# Shaping a minibinder against human acetyl-CoA carboxylase 2

The target was human acetyl-CoA carboxylase 2, represented by this sequence: GSSGSSGTCVFEKENDPTVLRSPSAGKLTQYTVEDGGHVEAGSSYAEMEVMKMIMTLNVQERGRVKYIKRPGAVLEAGCVVARLELDDPSKVHPSGPSSG

The starting binder: PLSEEQRKQLLDGLNEQMPDELKKIFAKVEVDENNMVKLYNKEGEALSFPVNLSGGQSQFELMTKDDDGKTYKIIFRFRLEDGEVYVKVTVEEQ

The predicted pose of the binder on its target:
Amino acid sequence: GSSGSSGTCVFEKENDPTVLRSPSAGKLTQYTVEDGGHVEAGSSYAEMEVMKMIMTLNVQERGRVKYIKRPGAVLEAGCVVARLELDDPSKVHPSGPSSG
Amino acid sequence: PLSEEQRKQLLDGLNEQMPDELKKIFAKVEVDENNMVKLYNKEGEALSFPVNLSGGQSQFELMTKDDDGKTYKIIFRFRLEDGEVYVKVTVEEQ
């Protein structure tokens, strides 16, 4: 990013499927799924305008979208647009041995 | 991620498959080290999208309008086969 932050920045190539980012600078025009709505892996959840064209934003995994940006918002490349709550009910919260 | 050779195939395929009507809009195409395709217009503005071929194929869509207000869908299809990258670009009137 252009910020030049002095803090530690994570430059990992791994995609976090729960963080939905814009791949390009542009303007968020609309969501195609309601807030909290369910999407399948690979489905689009939003459209944005870039260079006077409309591009789709897709999810990597099935789940429910939770919107952060509002329609009309100006987006920068890599900015967070929404979050995806995965359908997988398995939690990475080890509570220790099962209590009987 | 794609190798340097696969990124070159991706770039070459995009340049070869780009229809003439899209060459009026996109003056330059680049592929960066992060497998991001960048499409530049004549003013130097860029549109970026990632290409993920871990599943063997990927697809990206755009919608645009011509001077008459007709809407076109541009579909970029990418396929990985035996380590080779293939590209198909189609334009459909909506």

Every structure and effect described here was computed, and none comes from a binding measurement.

## The binder's fourth strand

Step 1 put glutamine in place of the binder's Leu62 and was predicted to weaken binding greatly. Leucine, on strand 4, had rested against the target's Met55, whereas the variant could not be placed reliably on the target. A polar amide was probably a poor partner for the oily methionine side chain. The starting design remained the current lead.

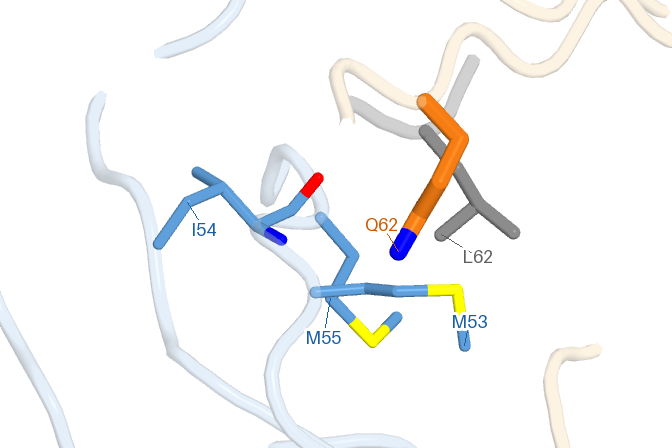
Glutamine (orange) in place of Leu62 (gray), overlaid on the earlier pose, with target Met53, Ile54 and Met55 (blue). The close-ups each come from a single predicted structure, whose polar contacts are dashed; the text follows the consensus of the predictions, so the two can differ.

With tryptophan in place of Ser58, also on strand 4, the binder of step 2 was predicted to bind more tightly. Serine had made no lasting contact, but tryptophan lay against the target's Asn58, and elsewhere binder Ile25 gained a contact with target Met53. The broad indole ring seemed to span a gap that serine could not. This variant became the current lead.

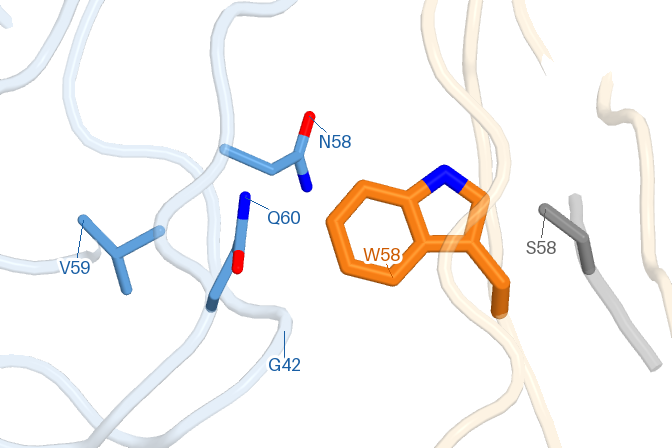
Tryptophan in place of Ser58, with target Gly42, Asn58, Val59 and Gln60.

Step 3, glutamine in place of the binder's Phe60, was predicted to strengthen binding. Phenylalanine had packed against target Met55, while glutamine formed hydrogen bonds to both the backbone and the side chain of target Thr56. An amide can donate and accept hydrogen bonds, which apparently served this site better than an aromatic ring did. The change was kept.

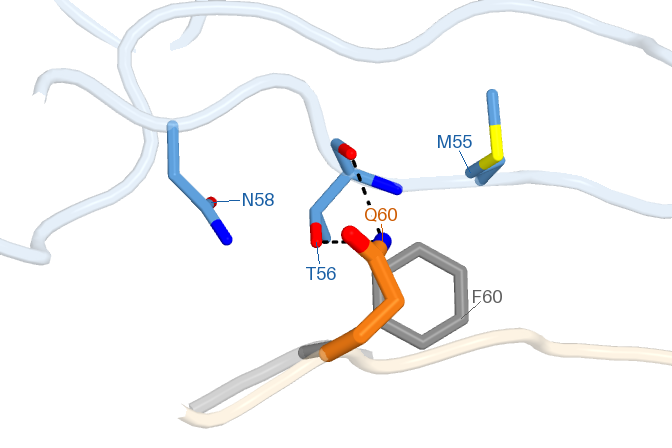
Glutamine in place of Phe60, with target Met55, Thr56 and Asn58.

## Strands 3 and 4 and their surroundings

Step 4 combined isoleucine in place of Leu47, glutamine in place of Trp58 and methionine in place of Gln60, and this binder was predicted to bind far more weakly. On strand 3, isoleucine kept leucine's contacts with target Val50 and Met55 and added Met51. Position 58, however, lost its hold on target Asn58 and Gln60, and binder position 60 traded its hydrogen bonds for packing against target Met55. Binder Met36 also left target Pro23, and binder Gln59 lost a backbone hydrogen bond to target Asn58. The losses along strand 4 were a plausible cause, though no single change could be blamed. None was kept.

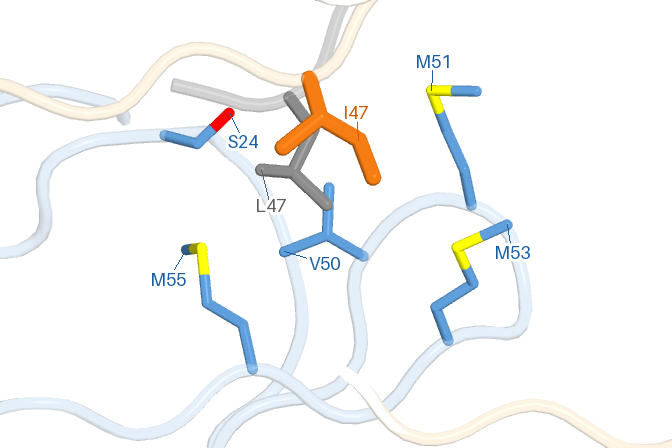
Isoleucine in place of Leu47, with target Ser24, Val50, Met51, Met53 and Met55.

Methionine in place of the binder's Gln60, tried alone in step 5, was predicted to weaken binding. Contact with target Met55 again replaced the hydrogen bonds to target Thr56, and binder Ile25 slipped off target Met53. Like phenylalanine, methionine offered packing that seemed worth less in this setting than glutamine's hydrogen bonds. Glutamine stayed.

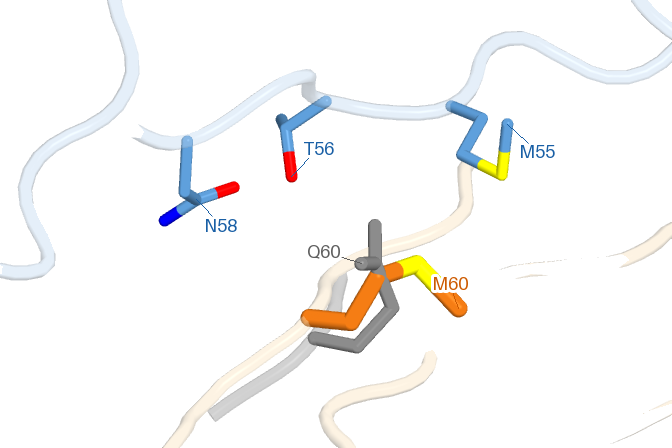
Methionine in place of Gln60, with target Met55, Thr56 and Asn58.

In step 6, arginine in place of the binder's Lys88 left predicted binding about the same. The change preserved a positive charge on strand 6, where neither side chain steadily touched the target. It was not carried forward.

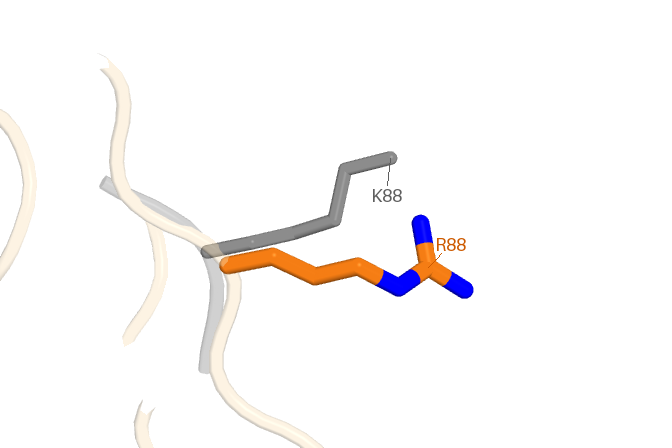
Arginine in place of Lys88, with no target residue near enough to show.

Step 7 gave the binder asparagine in place of Glu45, proline in place of Leu47 and arginine in place of Glu61, which together were predicted to weaken binding sharply. Asparagine still touched target Met51, and arginine preserved the backbone pairing with target Thr56 while adding a hydrogen bond to it. Proline met target Met53 but gave up Val50 and Met55. Binder Ile25 lost target Met53, and binder Phe26 and Asn41 lost target Met51. Proline lacks a backbone NH and fits poorly in most strands, so it may have distorted strand 3, although it was not tested alone. The current lead stood.

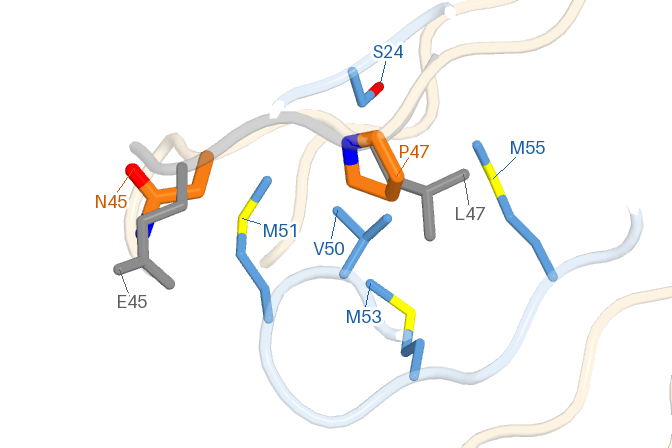
Proline in place of Leu47 and asparagine in place of Glu45, with target Ser24, Val50, Met51, Met53 and Met55.

Serine in place of the binder's Ala27, in step 8, made no appreciable difference to predicted binding. Neither residue at this strand 1 position engaged the target consistently, so the added hydroxyl presumably had little to offer. Alanine was retained.

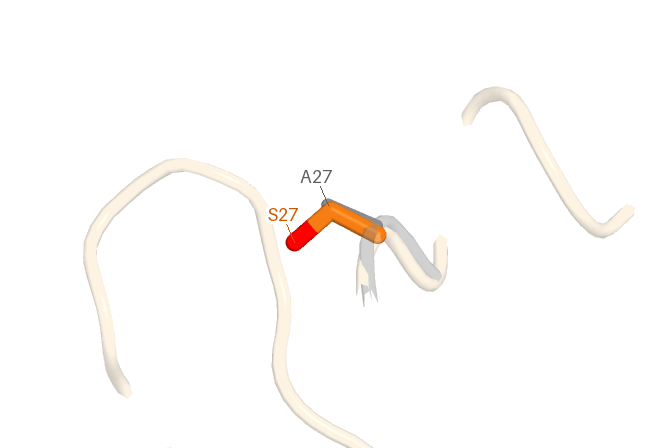
Serine in place of Ala27, with no target residue close enough to appear.

Step 9 put methionine in place of the binder's Leu47, and predicted binding held level. Methionine covered target Val50 and Met55, as leucine had, and also reached Met51. This hydrophobic patch appeared to accept either side chain, and the extra contact brought no clear gain. Leucine stayed.

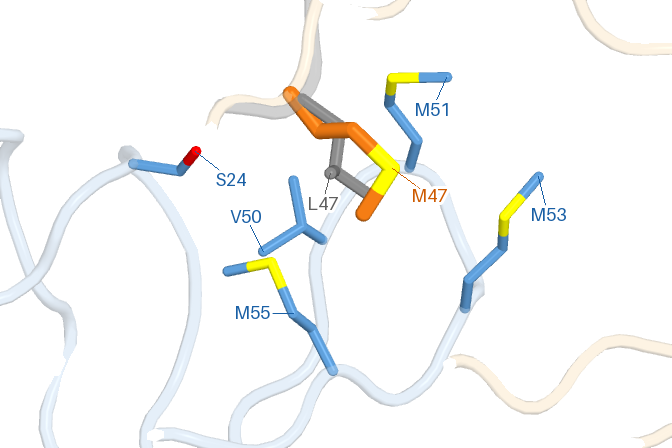
Methionine in place of Leu47, with target Ser24, Val50, Met51, Met53 and Met55.

The binder of step 10 carried leucine in place of Glu45, methionine in place of Trp58 and lysine in place of Glu61, and was predicted to bind much more weakly. Lysine maintained the backbone pairing with target Thr56 and added packing and a hydrogen bond there. But position 45 let go of target Met51, and position 58 of target Asn58 and Gln60. Binder Ile25, Phe26 and Asn41 lost the same contacts as in step 7. Removing the indole may have contributed, as may the shift in charge shared with that step. All three changes were dropped.

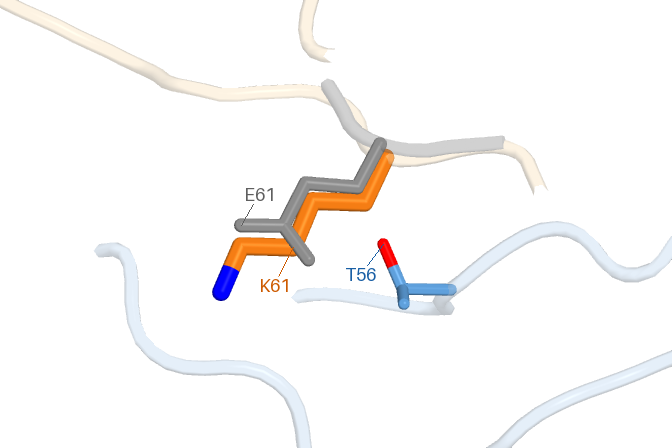
Lysine in place of Glu61, with target Thr56.

## Around the target's Pro23 and Gln60

Step 11 introduced threonine in place of Leu39, threonine in place of Pro50 and glutamine in place of Asn52, leaving a binder predicted to bind far more weakly. Position 39, on strand 2, only grazed target Met51 before and after. Binder Pro50 on strand 3 had rested on target Pro23, and binder Asn52 in a loop on target Gln60, but their replacements hardly reached those partners. The proline ring and the shorter amide may have fitted better, or losing leucine may have disturbed the binder's own fold. The current lead was unchanged.

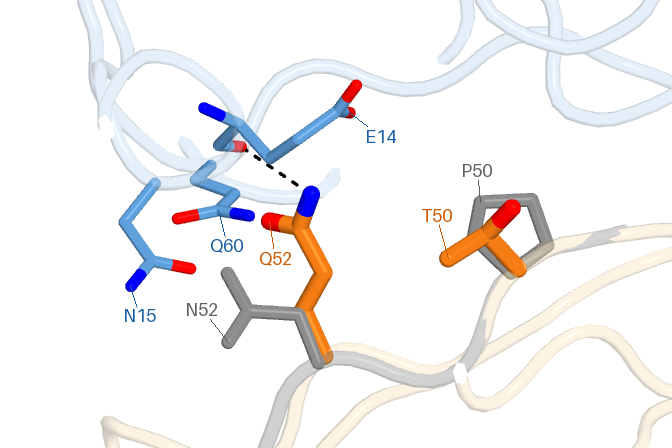
Glutamine in place of Asn52 and threonine in place of Pro50, with the old binder overlaid on the new pose beside target Glu14, Asn15 and Gln60.

## Along the target's Met53 to Thr56

In step 12 the binder received isoleucine in place of Glu21, histidine in place of Lys38 and arginine in place of Met63, and was predicted to bind more tightly. Positions 21, on helix 2, and 38, on strand 2, had no persistent target contact in either form. On strand 4, arginine kept methionine's backbone pairing with target Ile54, packed against that residue and formed a salt bridge with target Glu47. Binder Glu61 gained packing on target Thr56, while binder Glu45 lost target Met51. Arginine's long stem and charged tip offered the likeliest explanation, though its effect was not isolated. All three changes entered the current lead.

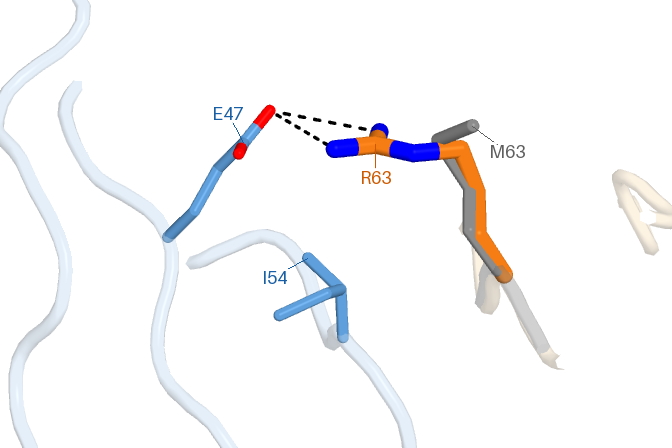
Arginine in place of Met63, with target Glu47 and Ile54.

Step 13 altered the binder's strand 4 with lysine in place of Gln60, tryptophan in place of Glu61 and glutamate in place of Leu62, and was predicted to weaken binding greatly. The former residues had hydrogen-bonded to target Thr56 and covered target Met55, but no dependable arrangement emerged for the variant. A charge against that methionine would probably be costly, although there were no trustworthy new contacts to confirm it. The variant was set aside.

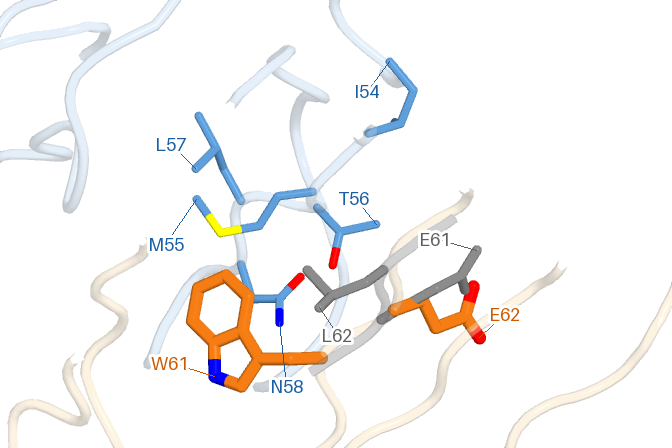
Tryptophan in place of Glu61 and glutamate in place of Leu62, overlaid on the earlier pose, with target Ile54, Met55, Thr56, Leu57 and Asn58.

With phenylalanine in place of Leu22, the binder of step 14 was predicted to bind about as tightly as the current lead. From helix 2, the larger ring settled against target Met53, which leucine had only brushed. The contacts did not explain why this closer fit brought no benefit. The change was not kept.

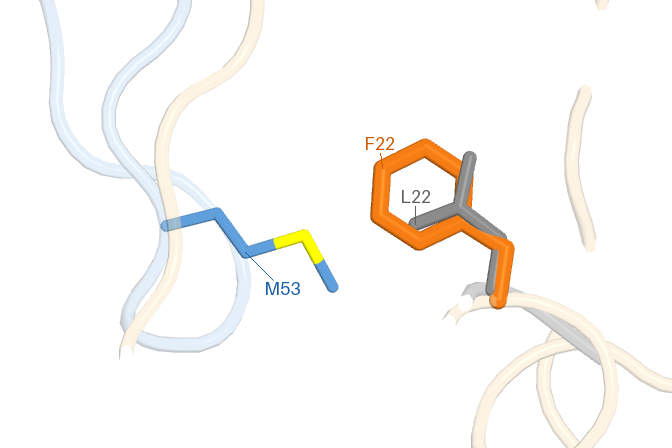
Phenylalanine in place of Leu22, with target Met53.

Step 15 gave the binder alanine in place of Ile25, threonine in place of Ser48 and methionine in place of Gln60, with little net effect on predicted binding. Alanine scarcely reached target Met53, but binder Leu22 took up contact there. Threonine preserved serine's backbone hydrogen bond to target Ser24. Methionine again exchanged the hydrogen bonds to target Thr56 for packing on target Met55. Since that change alone had been unfavorable in step 5, its companions or the newer background may have offset it. The current lead was retained.

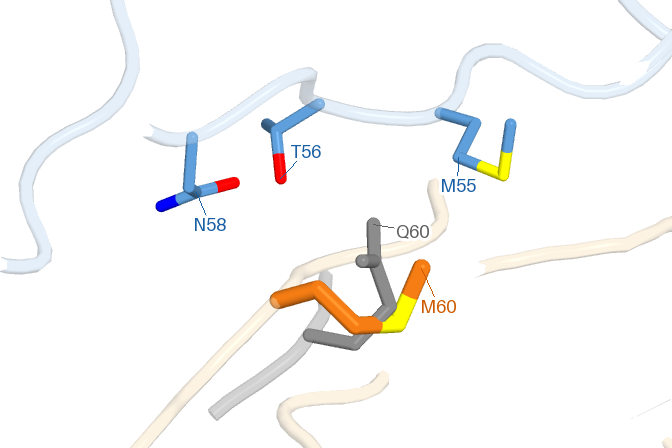
Methionine in place of Gln60, with target Met55, Thr56 and Asn58.

Tyrosine in place of the binder's Leu62, in step 16, was predicted to weaken binding by a wide margin. Tyrosine still lay against target Met55, and binder Trp58 even gained target Gly42, so the contacts did not account for the loss. Taken with glutamine and glutamate, the result suggested a site suited to a compact, wholly nonpolar side chain. Leucine stayed.

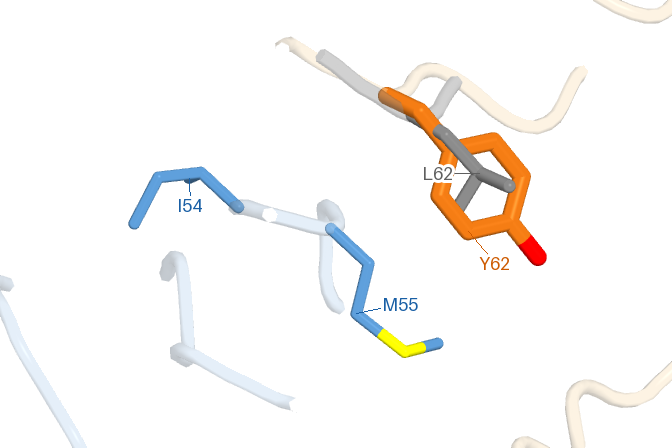
Tyrosine in place of Leu62, with target Ile54 and Met55.

## The whole interface

The best design came from step 12 and was predicted to bind far more tightly than the starting binder. It carried Ile21, His38, Trp58, Gln60 and Arg63 as its new residues.

Its sequence: PLSEEQRKQLLDGLNEQMPDILKKIFAKVEVDENNMVHLYNKEGEALSFPVNLSGGQWQQELRTKDDDGKTYKIIFRFRLEDGEVYVKVTVEEQ

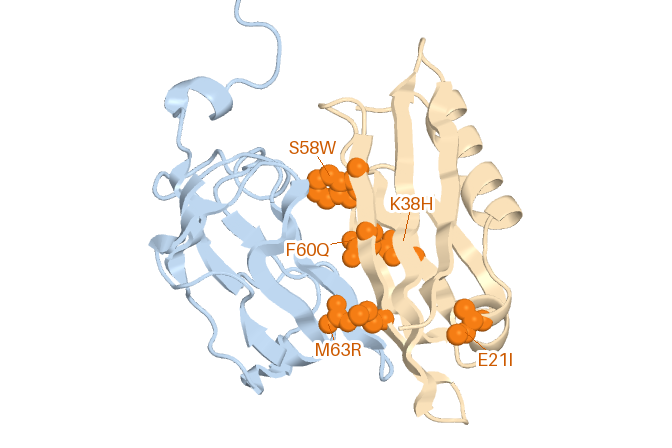
The final complex, with the target in pale blue, the binder in pale orange and the side chains that differ from the start as orange spheres.

The predictions favored a binder whose strand 4 paired backbone to backbone with target Ile54 and Thr56. Along that strand they favored a large aromatic at 58 against target Asn58, Val59 and Gln60, a hydrogen-bonding amide at 60 for target Thr56, and leucine at 62 on target Met55. A long, positive side chain at 63, reaching target Glu47, probably helped.

Beside that strand, binder position 47 accepted leucine or methionine against target Val50 and Met55. Binder Ile25 and Phe26 supplied hydrophobic cover for target Met53, and the backbone of strand 3 hydrogen-bonded to target Ser24. Extra packing from binder positions 22 or 47 gave no predicted gain.

The predictions argued most clearly against a polar or bulky residue at binder position 62, and less firmly against a hydrophobic one at 60. Proline at 47, removal of Trp58, and replacement of Glu45, Glu61, Pro50 or Asn52 also looked risky for the binder, though that evidence came from combined changes.